Designing a nanobody against phosphoglycolate phosphatase

The target is phosphoglycolate phosphatase from Thermocladium: MPYLIASDYHNTLAARVDGGYRVSREVEDAVIEYAKAGGLFAVVTSGTHRHVSLDRLRGFIIIAIENGLVVEMPGSGKALLEPPGWRRVREEVSAFLSSRGVPHYLGESSVFVDDARGVLEPMEGELRGLGVRVEWNRRSAALMPLGFDKGAAIRFLRGLLSPEAVVAVGDAENDIPMLREADVPVAVGNAEPAVKAVAKRVVREDGLGVIDVLNMVREWGKAF

The starting nanobody, numbered sequentially along its chain: EVQLVESGGGLVQAGDSLRLSCTASGRTVSLGDSAWFRQAPGKEREFVSVISTSFDSEDYADSVRGRFSISADSAKNTVYLQMNSLKPEDTAVYYCAVPGPGNTLEDLRTGRVEHWGQGTQVTVSS

In silico complex, binder last:
Amino acid sequence: MPYLIASDYHNTLAARVDGGYRVSREVEDAVIEYAKAGGLFAVVTSGTHRHVSLDRLRGFIIIAIENGLVVEMPGSGKALLEPPGWRRVREEVSAFLSSRGVPHYLGESSVFVDDARGVLEPMEGELRGLGVRVEWNRRSAALMPLGFDKGAAIRFLRGLLSPEAVVAVGDAENDIPMLREADVPVAVGNAEPAVKAVAKRVVREDGLGVIDVLNMVREWGKAF
Amino acid sequence: EVQLVESGGGLVQAGDSLRLSCTASGRTVSLGDSAWFRQAPGKEREFVSVISTSFDSEDYADSVRGRFSISADSAKNTVYLQMNSLKPEDTAVYYCAVPGPGNTLEDLRTGRVEHWGQGTQVTVSS
Repeated sequence: MPYLIASDYHNTLAARVDGGYRVSREVEDAVIEYAKAGGLFAVVTSGTHRHVSLDRLRGFIIIAIENGLVVEMPGSGKALLEPPGWRRVREEVSAFLSSRGVPHYLGESSVFVDDARGVLEPMEGELRGLGVRVEWNRRSAALMPLGFDKGAAIRFLRGLLSPEAVVAVGDAENDIPMLREADVPVAVGNAEPAVKAVAKRVVREDGLGVIDVLNMVREWGKAF
Repeated sequence: EVQLVESGGGLVQAGDSLRLSCTASGRTVSLGDSAWFRQAPGKEREFVSVISTSFDSEDYADSVRGRFSISADSAKNTVYLQMNSLKPEDTAVYYCAVPGPGNTLEDLRTGRVEHWGQGTQVTVSS
């Protein structure tokens, strides 16, 4: 059974370059090589399809957007990991935000609010009462089903793929649930202190750190 | 239901600067993911710039890279296009656009999205 490597996108797989984010050609090539050798690789991001650039990797990797609510398997279709009734809750939440004059947009499954910190904090209790939790990403937020975070995506993939082990790599606080679900939690060198505190390994920054993880897994596989 | 209103256009000379604004009027649509397009007389509408404020990312058409700058003020629900070193070739009606649910980056770049402004005219004389 292969290992599953699960990686965050921004400031982990992709580095900030010229006002945007990019996965370097070196990192793309390494991930593709791992996948062609039978390895399992997943990107798990808080963003939507618009917020990642994965064209070269599509077809080789698992892509979990919106914190794992939407999962695209290589060479096959999408799965929505929404709990029963979420579509109705989402409609109610969007109407609630509109009634309060809160700008927002709908992802494929979640609801997003930009510059949300001062706006959503005072209404978190009301949102929870509607069946929604707030997943913070810096100043922005995703409104998610209760009990759903990046860790849920890892649990789903583990059940579906039965990997020998899960290695997770991330940089930010919203990656901690994913790291806690992993057999080997890894922090990139640019990770927040709280992320490094839960990791078993700290590797190089951004995509170079992902290459370090790929090399670690290949070395372990040779020992099996 | 959603109305996007562009402003800040006008007549200027080559080399001048202009700043365009786009505001969502009477609606609660977020402009955090948005784009500017332009349409010159007799030409197809073309991509100018895109921004995503959640991830501090932006991109530009090659013809404007280095001269134009996109930014947003989420508190005012407004997106801006700063246009420097304007050329007669920049003469066009400029439109802001926002994506609907399920729109991709390619949809936004190609203008296959739900919400558009009415446009603001920019004319650059030689």

All structures and all gains or losses in binding described here are computational predictions, unconfirmed by experiment.

1. What does F55Y, in the nanobody's CDR2, do to binding? Prediction: binding is stronger. F55 rests against the target's H10, G47 and H51. Tyrosine keeps H10 and H51, trades G47 for Y21, and hydrogen bonds to target N137, with a backbone hydrogen bond to R16 as well. The gain plausibly comes from adding polar contacts while keeping an aromatic ring. This variant becomes the baseline.

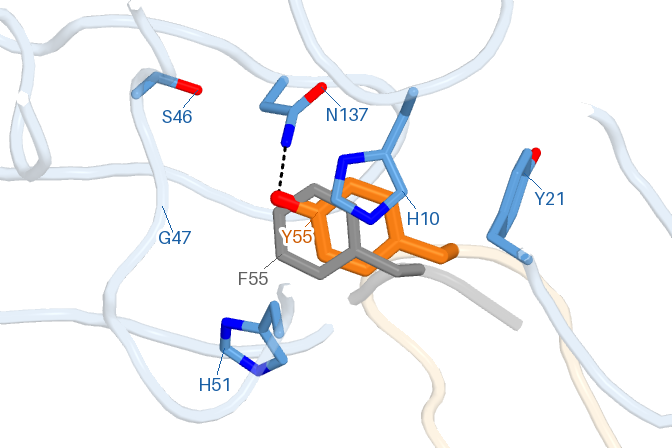
F55Y beside target H10, Y21, H51 and N137, with the old side chain in gray, the new one in orange and target residues in blue. The close-ups each come from a single predicted structure, whose polar contacts are dashed; the text follows the consensus of the predictions, so the two can differ.

2. How does V29M+G32V+D56E+G100A fare? Prediction: binding is much weaker. In the baseline, V29 and D56 make backbone hydrogen bonds to target H104 and R16, while G32 and G100 graze target D114 and R50. The variant cannot be placed reliably on the target. Every mutation adds bulk, so crowding is possible, but none can be singled out. The baseline stays.

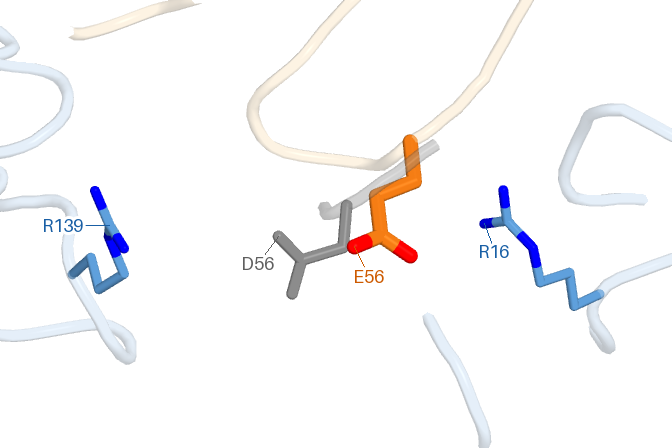
D56E near target R16 and R139.

3. What about S52H+Y55H+P99M+T104V? Prediction: far weaker binding. Before the change, Y55 sits among target H10, Y21 and H51, P99 leans on target R50, and S52 and T104 lightly brush the target helix spanning H49 to H51. Several mutations thus converge on one helix and may spoil the fit there, though there is no dependable model of the new contacts. None is kept.

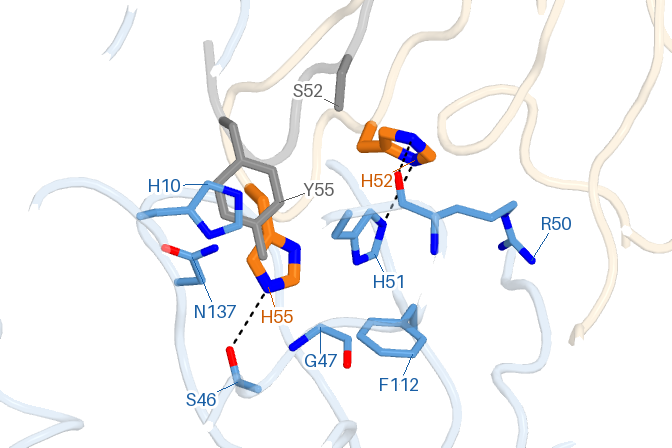
Y55H and S52H with target H10, G47, R50, H51 and N137.

4. What happens with S54E alone? Prediction: binding weakens sharply. S54 hydrogen bonds to target D114 and S140, whereas the glutamate variant finds no convincing docked position. A longer, negatively charged side chain probably lacks room here and may also be repelled by D114. Serine stays.

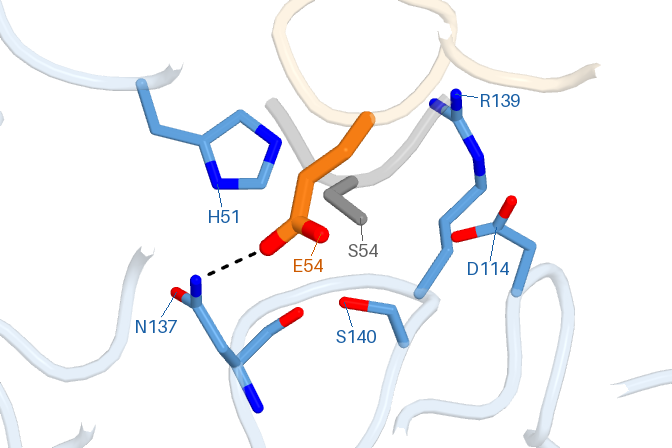
S54E among target D114, N137, R139 and S140.

5. And if Y55H is made by itself? Prediction: binding is much weaker. Tyrosine's contacts with target H10, Y21, H51 and N137 give way to a complex too uncertain to interpret. Histidine's smaller, more polar ring presumably fills this site poorly. This mutation could suffice to explain variant 3, although that does not clear the others made there. The baseline is unchanged.

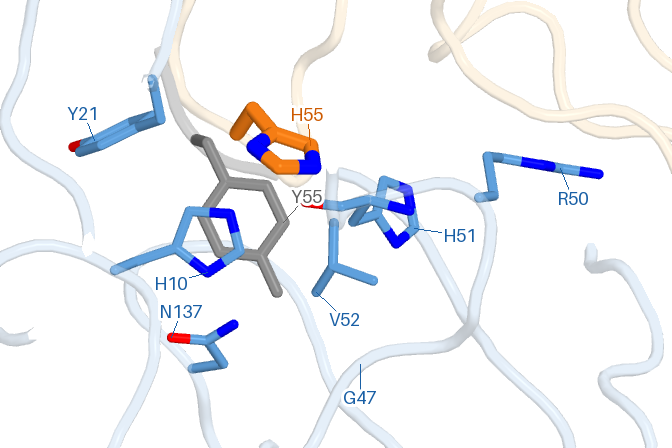
Y55H, overlaid on the baseline's pose, with target H10, Y21, H51 and N137.

6. Where does S52D+T53V+Y55F+N103E lead? Prediction: binding is about the same. V53 now rests against target D114, which threonine only skimmed, while binder positions 52 and 103 remain marginal contacts. F55 loses the hydrogen bond to target N137 but still touches it, along with H10, Y21, G47 and H51. Elsewhere, binder T104 gains contact with R50, and binder S54 loses its bond to S140. Gains and losses may cancel, and the baseline still carries only F55Y.

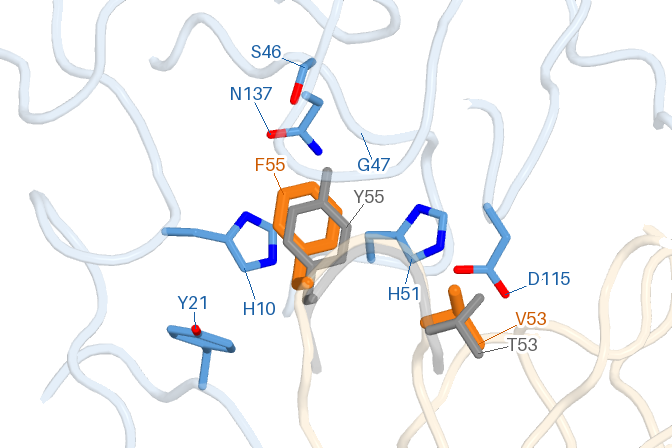
Y55F and T53V with target H10, Y21, H51, D115 and N137.

7. What is the effect of V29F+Y55F+P101V+T110S? Prediction: stronger binding. In CDR3, P101 has no lasting contact, but valine reaches target G107 and E108. Binder position 29 gives up its backbone hydrogen bond to target H104, while its neighbors T28 and S30 gain such bonds. F55 lies against target H10, S46, G47 and H51, and position 110 stays off the interface. The new CDR3 contact or the rearranged CDR1 pairing could account for the gain, but no mutation is isolated. The whole set enters the baseline, returning position 55 to phenylalanine.

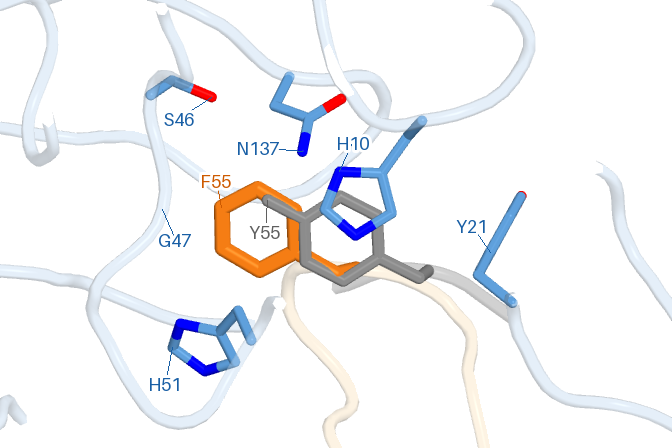
Y55F with target H10, S46, G47 and H51.

8. Does D56N, an amide in place of an acid, make a difference? Prediction: binding becomes far weaker. In this baseline, D56 forms salt bridges with target R16 and R138. Asparagine retains only the backbone hydrogen bond to R16, and binder T28 also loses its backbone pairing with H104. Since the side chains are similar in size, the missing negative charge is the likely cause. Aspartate is retained.

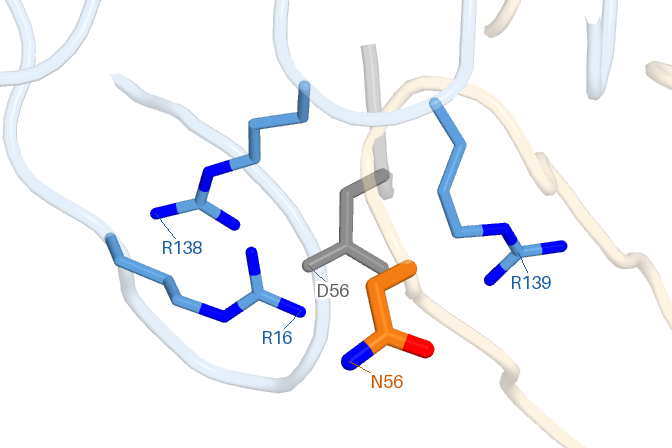
D56N beside target R16, R138 and R139.

9. What follows from L105E in CDR3? Prediction: binding is weaker. Leucine makes glancing contact with target H49, R50 and V52. Glutamate instead hydrogen bonds to target S53, and binder T28 loses touch with target G101. The new bond may not repay the cost of drawing a charged group partly out of water. The mutation is dropped.

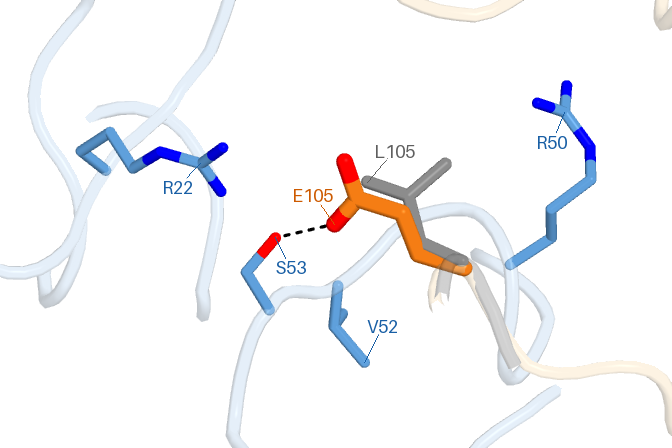
L105E near target R22, R50, V52 and S53.

10. How does F55W compare with the baseline? Prediction: weaker binding. Tryptophan keeps phenylalanine's contacts with target H10, G47 and H51, adds Y21 and N137, and hydrogen bonds to H10. However, binder D33, T53 and E58 lose their packing against target Y105, D114 and G19, respectively. The larger ring seems to gain locally at the expense of the surrounding fit, so F55 stays.

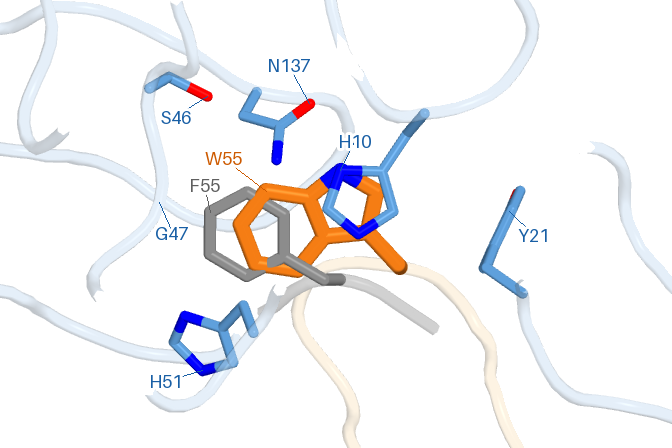
F55W among target H10, Y21, G47, H51 and N137.

11. What does a positive charge, introduced by S54R, do? Prediction: binding is much weaker. Serine's hydrogen bonds to target Y105, D114 and N137 are replaced by contacts with F112 and S140. Binder D33 also loses packing against R50 and Y105, and binder T28 its backbone bond to H104. With both glutamate and arginine disfavored, size looks more important here than the sign of the charge. The baseline holds.

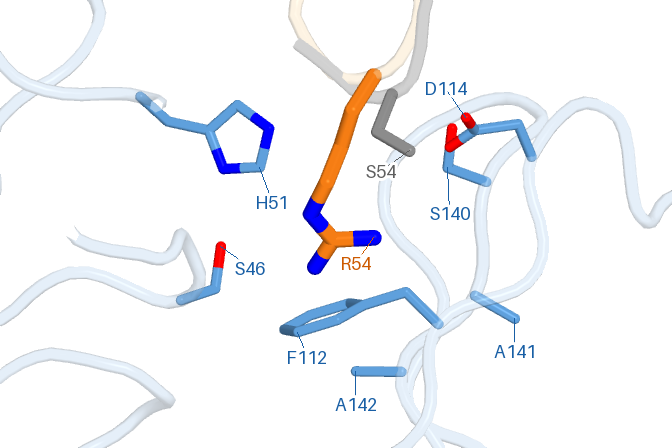
S54R with target F112, D114 and S140.

12. What comes of G32S+D33E+T53W+P99D? Prediction: a large loss of binding strength. In the baseline, D33 forms a salt bridge with target R50 and hydrogen bonds to H51 and Y105. P99 also touches R50, while G32 and T53 lie by target D114. No trustworthy arrangement emerges for the variant. Added bulk may disrupt this network, but the responsible mutation is unknown, and none is carried forward.

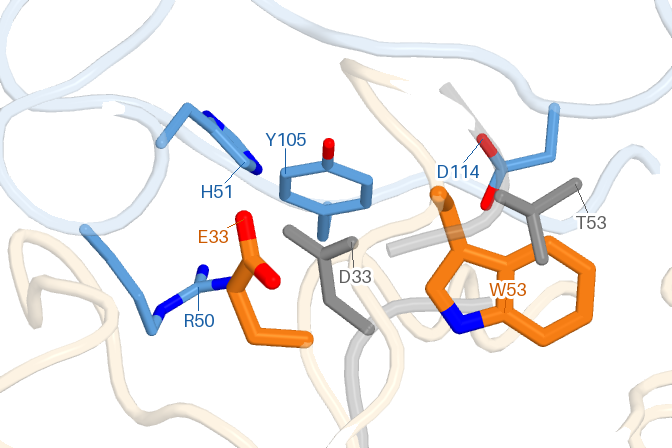
D33E and T53W, overlaid on the baseline's pose, with target R50, H51, Y105 and D114.

13. How does binding respond to S52L? Prediction: it is much stronger. Serine hydrogen bonds to target H51, whereas leucine nestles against both R50 and H51. Elsewhere, binder S30, S74 and V101 gain contacts with target Y105, D115 and L106, although some others lapse, including the bond from S30 to D114. Covering the arginine's hydrocarbon stem and the histidine's ring is probably worth more than serine's hydrogen bond. This variant becomes the baseline.

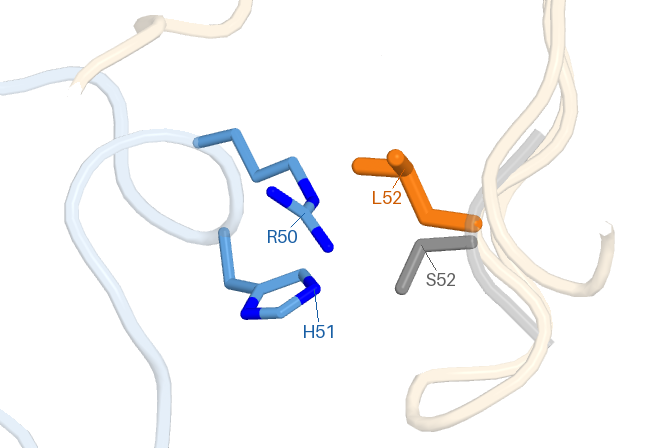
S52L beside target R50 and H51.

14. What if S54A removes the hydroxyl at position 54? Prediction: binding is essentially unchanged. Serine hydrogen bonds to target Y105, D114 and N137, while alanine only brushes D114, N137 and S140. Those bonds apparently contribute little net strength, which supports the idea that this position mainly needs to be small. The baseline keeps serine.

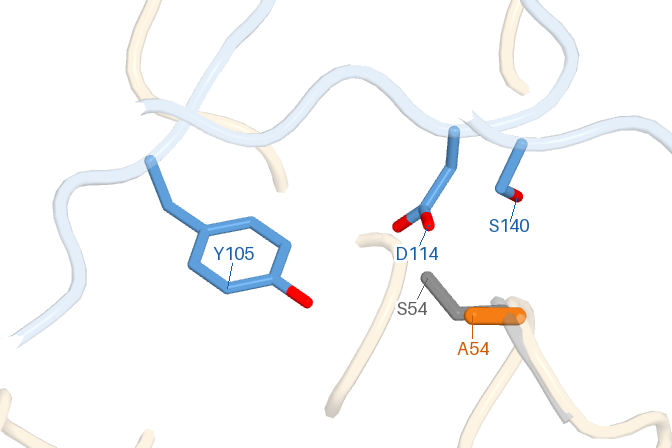
S54A near target Y105, D114 and S140.

The best design is variant 13, which carries V29F+S52L+P101V+T110S relative to the start. Its interface is modelled with confidence, and its predicted binding is much stronger than the starting nanobody's.

Its sequence: EVQLVESGGGLVQAGDSLRLSCTASGRTFSLGDSAWFRQAPGKEREFVSVILTSFDSEDYADSVRGRFSISADSAKNTVYLQMNSLKPEDTAVYYCAVPGVGNTLEDLRSGRVEHWGQGTQVTVSS

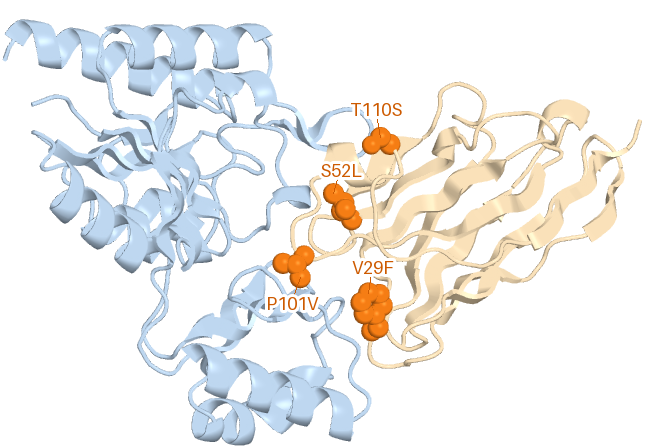
The final complex, with the target in pale blue, the nanobody in pale orange and side chains that differ from the start as orange spheres.

What, then, does this target want from a binder? In CDR2, the predictions favor leucine at 52 against target R50 and H51, a small serine or alanine at 54 beside target D114, and phenylalanine or tyrosine at 55 against target H10 and H51. Tyrosine leads in the only direct comparison, although the best design has phenylalanine. They also favor a negatively charged aspartate at 56, facing target R16, R138 and R139.

Around this core, the modelled interface pairs the backbones of binder T28 and S30 with target H104, bridges binder D33 to R50, and sets binder P99 and L105 against that same arginine. Binder V101 extends the contact to target L106, G107 and E108, though its separate contribution is untested.

The predictions disfavor long, charged side chains at 54, histidine or tryptophan at 55, loss of the charge at 56, and glutamate at 105. On this surface, they reward a well-sized side chain more consistently than an extra hydrogen bond.